User: What is the target here, and where on it does the binder sit?

Reply: The target is bL17, a protein of the bacterial large ribosomal subunit; the chain used may be only one domain of it. The site is mostly strand, running from R96 to H102, with R33, L112 and E114 beside it and K42 and R45 on a nearby helix. So it offers a greasy patch, L98, L100 and L112, ringed by positive charge.

User: These are the sequences I have, the binder being a nanobody.
Target sequence: MRHRKKGRSLSRTASHRKATLRNMATSLFRHERIETTTAKAKELRPYAERLITMARRGDLHSRRLAARHVADREVLGKLFTDIAPRFQERPGGYTRILKLGHRKGDAAEMALIELVERTDA
Starting binder: QVQLQESGGGLVQAGGSLRLSCAASGSISGFTHLGWYRQAPGKLRELVAAILSGGFTYYADSVKGRFTISRDNAKNTVYLQMNSLKAEDTAVYYCNANNDGYRDDEDYWGQGTQVTVSS

Modelled complex:
């Protein structure tokens, strides 16, 4: 019982969470700043930063790996040729989270997550 | 650790102006986030304005065009110039600084300053 029901639920939840993370990461690299819930921003940060680390390596293997997460070819190109070079001298900490307060509807705490080195100032 | 102290709050008529100051006990040049939040009675705290790295400024929609955030690194001070004040701007205003380029769990907050806008 536990094996069948729990396993499928966790697997479907993990797939949905991964799809959400891919979309948010793509949006983050496209716009360099996005607004989402604080919980999602905290989940996105390590995911997006690993992708930037891959792009800093810049080799073909890393590009193939990153392409599994950033399907948009324009955004993937931007990640490797524009975003990652900004961080070559930085050991980590490529993003920052700013808490915005609560939205009216469900009172969820909202946050802005952005790249610490931006071109769209 | 850094301590923040707000000043410049008070009572002002609608349409008036106030300038809030936030004095830091240490250098503010290294912070990745410098901002002002406010909390009205019975409401949740909301971000009003922030200075981020690269000189980017953020303003809540309700204050755009009326409020201006700025800083003076030599004086370790953050300012909020509030113009064309409205009754809805009545709140306790808090200064915030954050070093979190890598972590999001260490905020520095002032004790707050009351702004009251009378009609």
């Amino acid at each position: 019982m536990r094996h069948r029901k729990k396993g499928r639920s966790l697997s479907r939840t993990a797939s949905h969470r991964k799809a959400t993370l891919r979309n948010m990461a793509t949006s983050l690299f496209r716009h360099e700043r996005i607004e989402t819930t604080t919980a999602k921003a905290k989940e996105l940060r390590p995911y997006a930063e690993r992708l930037i680390t891959m792009a800093r390596r810049g080799d073909l293997h890393s590009r193939r790996l990153a392409a599994r997460h950033v399907a948009d070819r324009e955004v993937l190109g931007k990640l490797f040729t524009d975003i990652a070079p900004r961080f070559q001298e930085r050991p980590g900490g490529y993003t920052r989270i700013l808490k915005l307060g609560h939205r009216k509807g469900d009172a969820a705490e909202m946050a802005l997550i952005e790249l610490v080195e931006r071109t769209d100032a | 650790q850094v301590q923040l102290q707000e000043s410049g709050g008070g009572l002002v008529q609608a349409g008036g102006s106030l300038r809030l100051s936030c004095a830091a006990s240490g250098s503010i040049s290294g912070f990745t986030h410098l901002g002002w939040y406010r909390q009205a009675p019975g409401k949740l705290r909301e971000l009003v304005a922030a200075i981020l790295s690269g000189g980017f400024t953020y303003y809540a929609d309700s204050v755009k065009g009326r409020f201006t955030i700025s800083r003076d690194n030599a004086k370790n001070t953050v300012y909020l110039q509030m113009n064309s004040l409205k009754a809805e701007d009545t709140a306790v205003y808090y200064c915030n600084a954050n070093n979190d380029g890598y972590r999001d769990d260490e905020d520095y907050w002032g004790q707050g300053t009351q702004v009251t806008v009378s009609s």
How does it hold on, and how far can we trust the answers?

Reply: Residues are numbered straight along each chain, not by an antibody scheme. In the starting model, binder residues H33 (CDR1), L47 (framework) and L52 (CDR2) pack on target L98, and L47 also covers L100. Framework Y37 hydrogen-bonds to the backbone of K99, L44 touches H102, and D100 in CDR3 forms a salt bridge with R45. The structures are predictions, and each verdict on binding rests on how the predicted interface scores; nothing is measured.

User: The first candidate is L52F+G54D, both in CDR2. Does it improve affinity for the target?

Reply: Yes, predicted affinity improves by a large margin, and both changes are carried forward. F52 still packs on R96 and L98, as L52 did. G54 had no steady contact, whereas D54 forms a salt bridge with R96, and Y58 now reaches L112. An acid facing an arginine probably helps, but the pair can't be split into separate credits.

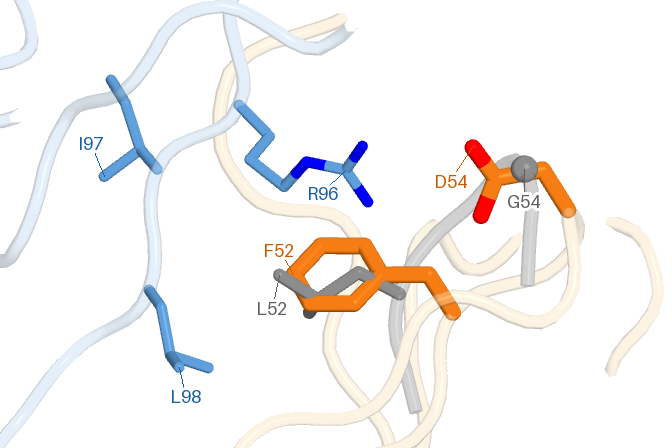
L52F+G54D near target R96, I97 and L98, with the old side chains gray, the new ones orange and the target's residues blue; the old binder is laid onto the new pose. Dashes in these pictures mark polar contacts in a single prediction; the discussion ignores those that don't recur across predictions.

User: Say whether F52Y+Y58T, again in CDR2, hurts or helps binding.

Reply: It hurts, and the predicted loss is large, so F52 and Y58 stay. F52 packs on R96 and L98, and Y58 on L98, L100 and L112. With both changed, the model no longer settles on a placement for the binder. Threonine is much smaller than tyrosine and likely covers less of the leucine patch, though F52Y may share the blame.

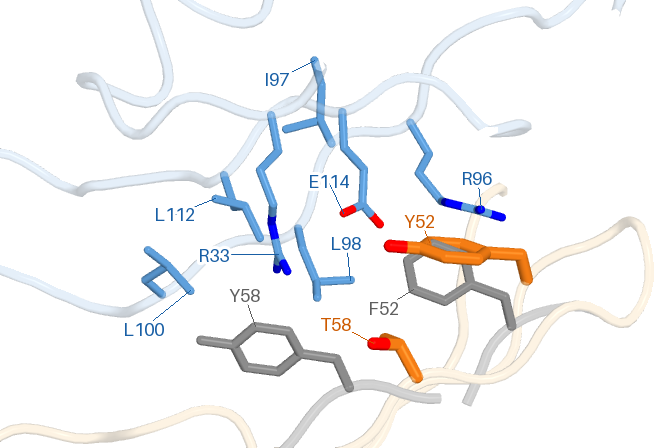
F52Y+Y58T, with target R33, R96, I97, L98, L100, L112 and E114.

User: What does D100N+D107S, in CDR3, do to the binder's affinity?

Reply: It lowers it, by prediction, and the candidate is dropped. In the best design so far, the backbone of D100 hydrogen-bonds to R45, and D107 forms a salt bridge with K99. Neither N100 nor S107 keeps a steady contact. Two negative charges vanish opposite a basic surface, a plausible reason for the loss.

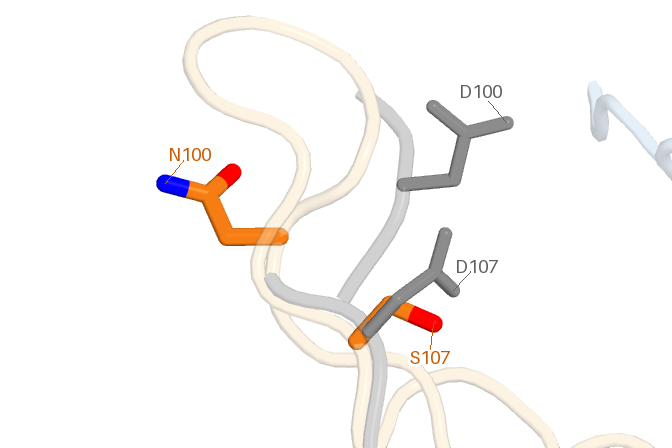
D100N+D107S, the old binder laid onto the new pose, with no target residue close enough to be drawn.

User: Is Y58R+G101L, one change in CDR2 and one in CDR3, likely to gain or lose affinity?

Reply: Likely neither; predicted affinity about holds, and the best design so far stays as it is. R58 keeps its packing on L98 and L112 but loses L100. It gains a salt bridge with E114 while sitting near the like charges of R33 and R118, so attraction and repulsion may offset. G101 only grazes R45, and L101 has no steady contact.

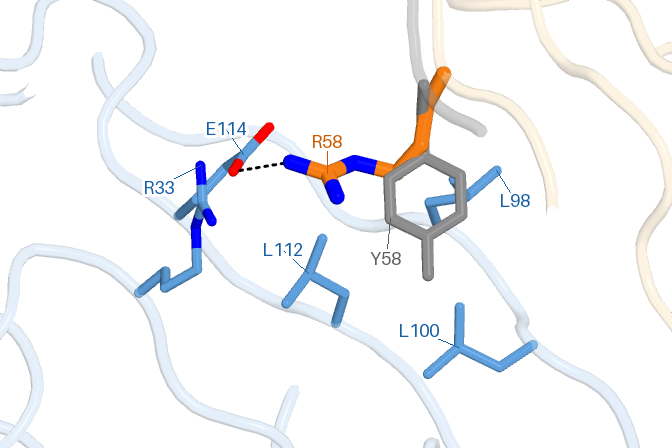
Y58R, with target R33, L98, L100, L112 and E114.

User: Would F52Y+D100Y, in CDR2 and CDR3, improve affinity?

Reply: No, predicted affinity drops sharply, and neither change is kept. F52's packing on R96 and L98 and the hydrogen bond from D100's backbone to R45 both belong to a pose that the model can't recover with confidence. Y100 is bulkier than aspartate and lacks its charge, which may be part of the trouble, but the two changes aren't separated.

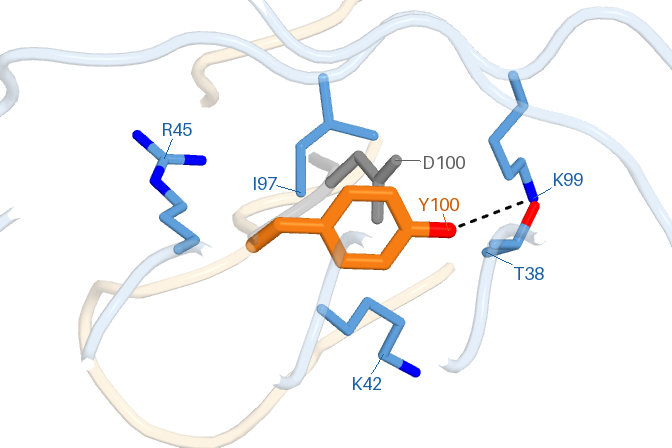
D100Y, with target T38, K42, R45, I97 and K99.

User: Does F52M+Y102Q, in CDR2 and CDR3, help or hurt?

Reply: It hurts, according to the prediction, so F52 and Y102 remain. M52 still packs on R96 and L98, the same partners F52 has. Y102 makes only slight contact with R45, and Q102 makes none that lasts. The contact lists barely differ, so they don't really explain the loss; methionine's lack of an aromatic ring is one possible factor.

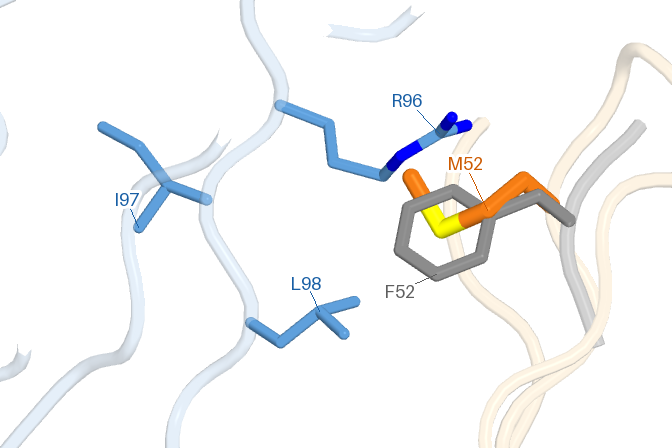
F52M, with target R96, I97 and L98.

User: What does D105L+D107G do, with both changes in CDR3?

Reply: It lowers predicted affinity, and both aspartates stay. D105 bridges to K42 and K99, and D107 to K99. L105 packs on K42 and I97 instead, and its backbone hydrogen-bonds to K99, while G107 has no steady contact. The new packing evidently doesn't make up for the pair, probably because two acids facing lysines are gone.

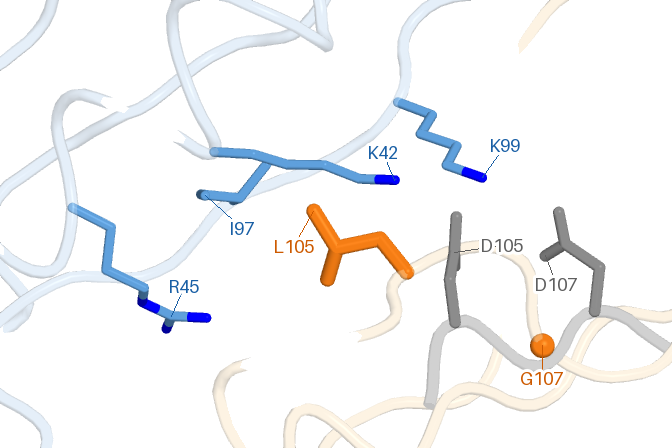
D105L+D107G, with target K42, R45, I97 and K99.

User: Is Y58W+D107P, in CDR2 and CDR3, likely to gain or lose affinity?

Reply: Likely to lose it, and by a lot; the best design so far is unchanged. Y58 packs on L98, L100 and L112, and D107 holds K99 through a salt bridge. With W58 and P107 together, the predicted pose becomes unreliable. Proline can't carry the charge that meets K99, but whether it or the larger tryptophan does more harm is unresolved.

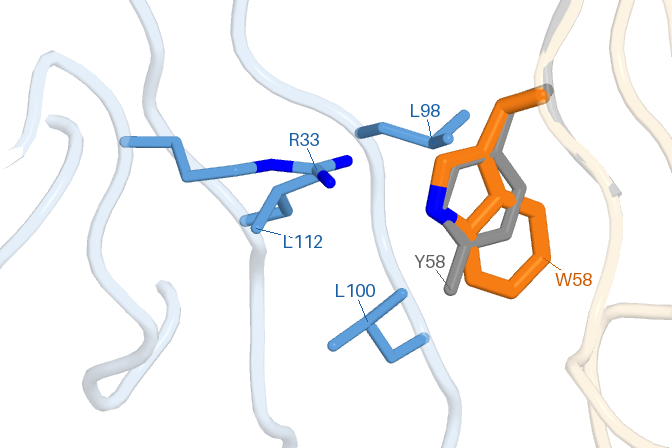
Y58W, laid onto the earlier design's pose, with target R33, L98, L100 and L112.

User: Does F56G+Y102L, in CDR2 and CDR3, improve affinity?

Reply: No, the model expects affinity to drop, and the candidate is set aside. F56 packs on R96 and E114, and G56, with no side chain, touches nothing steadily. L102 does better than Y102 on paper, packing on K42 and I97, and H33 gains a hydrogen bond to the backbone of I97. Those gains don't rescue the pair, perhaps because of the contact lost at 56.

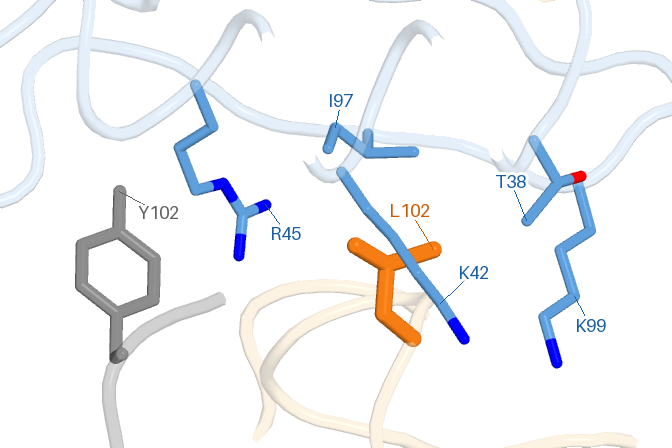
Y102L, the old binder laid onto the new pose, with target T38, K42, R45, I97 and K99.

User: Say whether D100F+D105F, both in CDR3, hurts or helps.

Reply: It hurts badly, by prediction, and both aspartates are retained. D105 forms salt bridges with K42 and K99, and D100's backbone hydrogen-bonds to R45. Once both are phenylalanine, no dependable pose remains. Swapping two acids for greasy rings beside lysines and an arginine is a likely cause, though the shares are unknown.

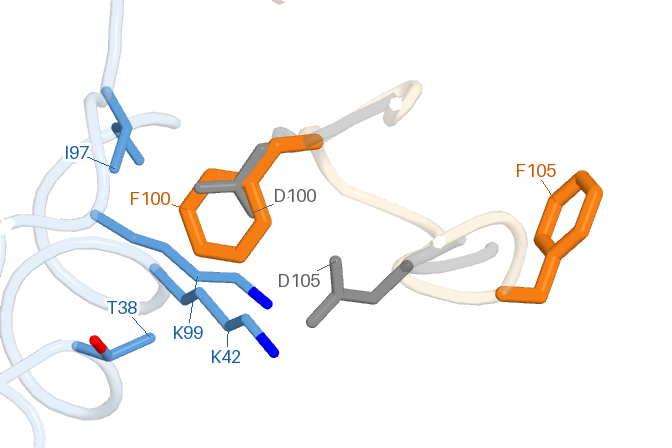
D100F+D105F, with target T38, K42, I97 and K99.

User: What does H33Y+D100Q, in CDR1 and CDR3, do to affinity?

Reply: It raises it, the model predicts, and both changes join the best design so far. Y33 keeps H33's packing on L98 and adds a hydrogen bond to the backbone of K99. Q100 trades a backbone hydrogen bond for side-chain ones, to R45 and to the backbone of I97, and also packs on I97. The added polar contacts probably help, but no single change can be credited.

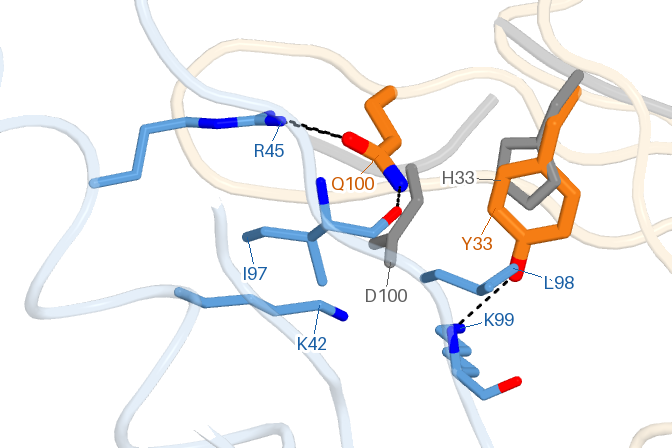
H33Y+D100Q, with target K42, R45, I97, L98 and K99.

User: Is A50S+F56Y, both in CDR2, likely to gain or lose affinity?

Reply: Likely to lose it, so A50 and F56 stay. S50 only skims L98, where A50 packs. Y56 keeps R96, gives up R118 and gains a hydrogen bond to E114. Elsewhere, Y33 loses both L98 and the K99 backbone, while Y37, Q100 and Y102 pick up contacts with K99 or R45. The loss of Y33's contacts is a reasonable suspect.

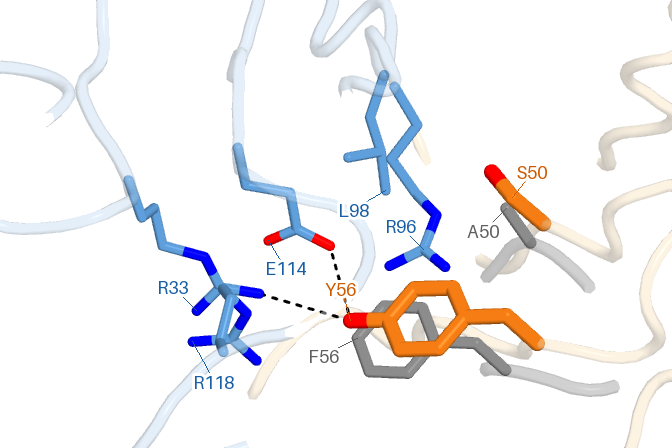
A50S+F56Y, with target R33, R96, L98, E114 and R118.

User: Now a single change in CDR2, F56N. Does it improve affinity?

Reply: Yes, predicted affinity improves, and N56 is carried forward. Being alone, this change earns the credit. Yet F56 packs on R96 and R118, and N56 has only a faint contact with R96, so the contacts don't explain the gain. A large greasy ring may simply be a poor fit among arginines, but that is a guess.

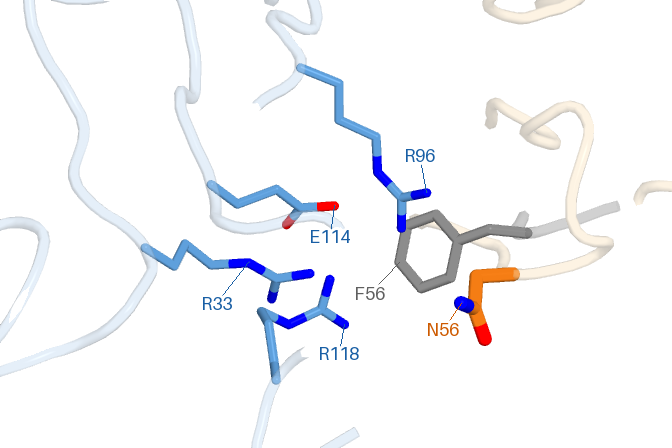
F56N, with target R33, R96, E114 and R118.

User: Does Y33F+D107S, in CDR1 and CDR3, help or hurt?

Reply: It hurts, with a large predicted loss, and Y33 and D107 remain. Y33 packs on L98 and hydrogen-bonds to the backbone of K99, and D107 forms a salt bridge with K99. Phenylalanine has no hydroxyl and serine no charge, so both polar links to K99 are probably weakened or lost. The model finds no trustworthy pose to confirm it.

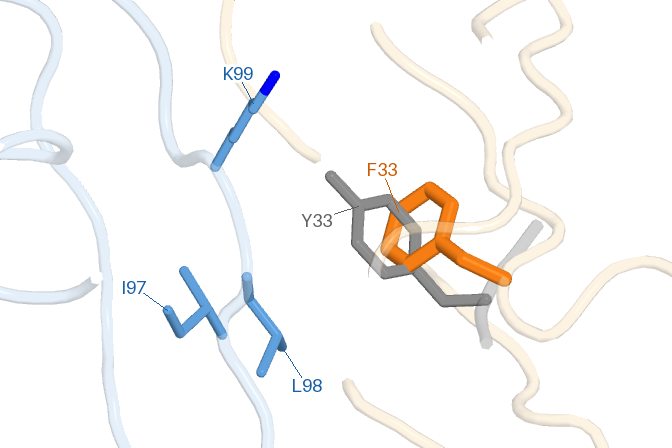
Y33F, with target I97, L98 and K99.

User: What does Y58H+Q100D, in CDR2 and CDR3, do to affinity?

Reply: Nothing meaningful; affinity is expected to hold steady, and the best design so far stands. H58 keeps L98 but loses L100 and L112. D100 keeps Q100's contacts with I97 and meets R45 through a salt bridge and a backbone hydrogen bond. The extra charge pairing may offset the thinner packing at 58.

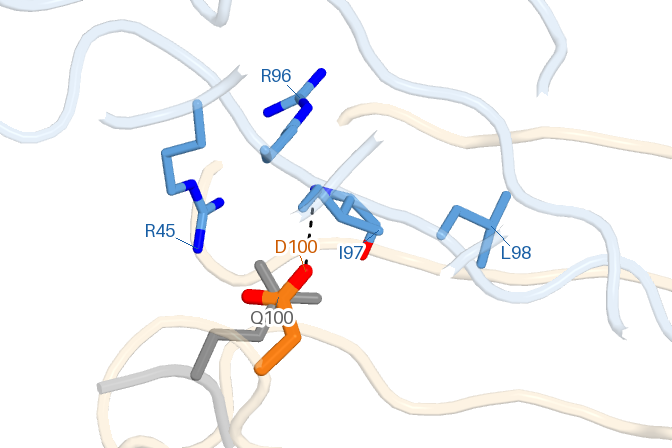
Q100D, with target R45, R96, I97 and L98.

User: Is Y33K+F52Y, in CDR1 and CDR2, likely to gain or lose affinity?

Reply: Likely to lose a great deal, so neither change is kept. K33 still packs on L98 but drops the hydrogen bond to the K99 backbone. Y52 keeps R96 and L98 and even gains a hydrogen bond to E114. A lysine adds positive charge to an already basic neighborhood, which may outweigh that gain.

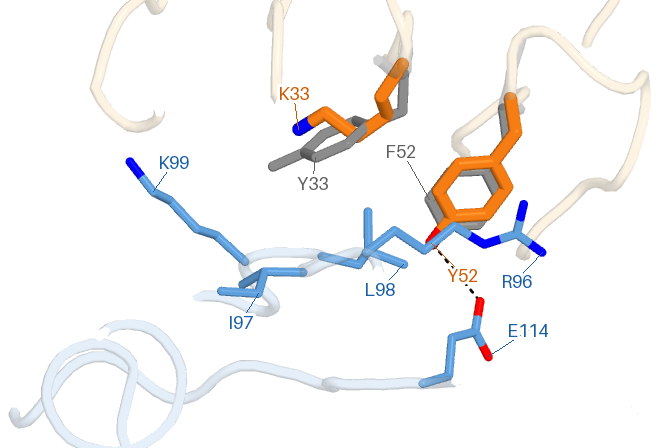
Y33K+F52Y, with target R96, I97, L98, K99 and E114.

User: Does G101T, a lone change in CDR3, improve affinity?

Reply: No, predicted affinity is about steady, and G101 stays. G101 has only a glancing contact with R45, while T101 makes a hydrogen bond to R45 from its backbone. That one extra bond doesn't seem to count for much here.

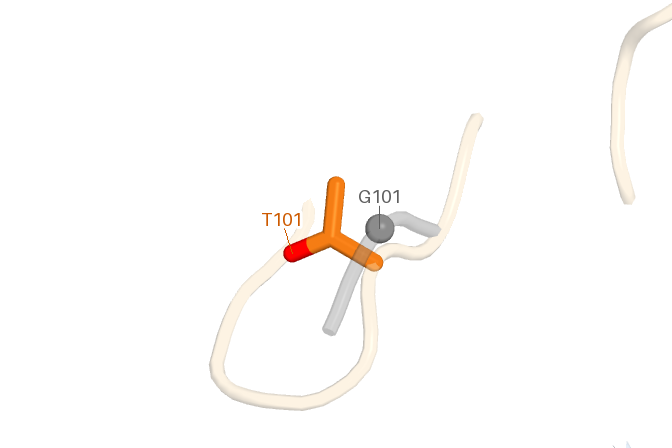
G101T, with no target residue close enough to be drawn.

User: Say whether Q100N+Y102L, both in CDR3, hurts or helps.

Reply: Neither, by prediction, and the candidate isn't adopted. N100 keeps the hydrogen bonds to R45 and to the backbone of I97 but loses the packing on I97, as might be expected of a shorter side chain. L102 packs on R45 and P46, where Y102 has no steady contact. The small loss and small gain may balance.

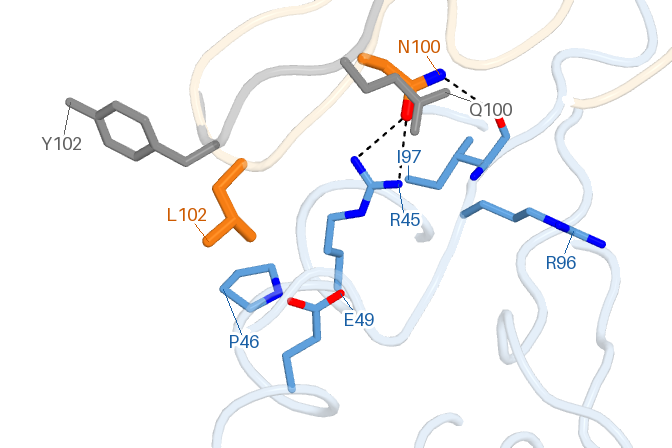
Q100N+Y102L, with target R45, P46, E49, R96 and I97.

User: What does N56Q+Q100V, in CDR2 and CDR3, do to affinity?

Reply: It lowers it, the model suggests, and both residues stay as they are. Q56 looks busier than N56, with hydrogen bonds to R96, R118 and the backbone of V116. V100 packs on I97 and K99 but, having no polar group in its side chain, loses the hydrogen bonds to R45 and the I97 backbone. That loss is the likelier reason, though the pair isn't separated.

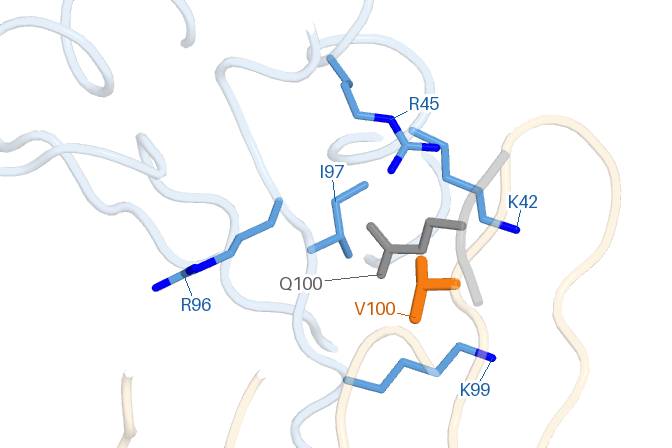
Q100V, with target K42, R45, R96, I97 and K99.

User: Which design is the overall best, then?

Reply: The one carrying H33Y, L52F, G54D, F56N and D100Q, with a predicted affinity far above the start's and a confidently modelled interface.
Final binder: QVQLQESGGGLVQAGGSLRLSCAASGSISGFTYLGWYRQAPGKLRELVAAIFSDGNTYYADSVKGRFTISRDNAKNTVYLQMNSLKAEDTAVYYCNANNQGYRDDEDYWGQGTQVTVSS

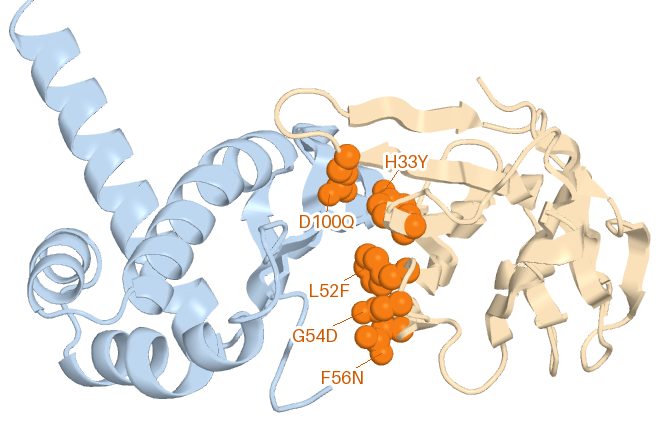
The whole final complex, target pale blue and binder pale orange, with the side chains that differ from the start as orange spheres.

User: So what does this target want from a binder?

Reply: The predictions favor a greasy, aromatic center with acids around it. For the center, keep Y33, F52 and Y58 over L98, with Y58 reaching L100 and L112 too; framework L47 and Y37 support them and are never varied. At 33, tyrosine both packs and hydrogen-bonds, and the candidates with phenylalanine or lysine there do much worse. At 52, phenylalanine is the safest choice: tyrosine appears in three candidates, all far worse, and methionine in one that is worse, though always beside another change. Position 58 is more forgiving, since arginine and histidine each appear in candidates that hold steady, while those with threonine or tryptophan fall far.

Around the center, put acids where the target is basic: D54 toward R96, D105 toward K42 and K99, D107 toward K99. Every candidate that removes D105 or D107 is predicted to be worse, but none removes either alone. Position 100 wants a polar side chain that can reach R45 and the I97 backbone. Glutamine, asparagine and aspartate all manage this in the later designs, whereas phenylalanine, tyrosine and valine appear only in losing pairs.

At 56, asparagine is favored over phenylalanine on its own evidence, even though it touches less, a reminder that more contacts don't guarantee a better prediction. Positions 101 and 102 seem to matter less, and A50 is best left alone, since its only replacement, serine, comes in a losing pair. Above all, avoid trading the acids for greasy or neutral residues, and avoid adding positive charge near the arginines unless, as with R58 and E114, an acid is there to meet it.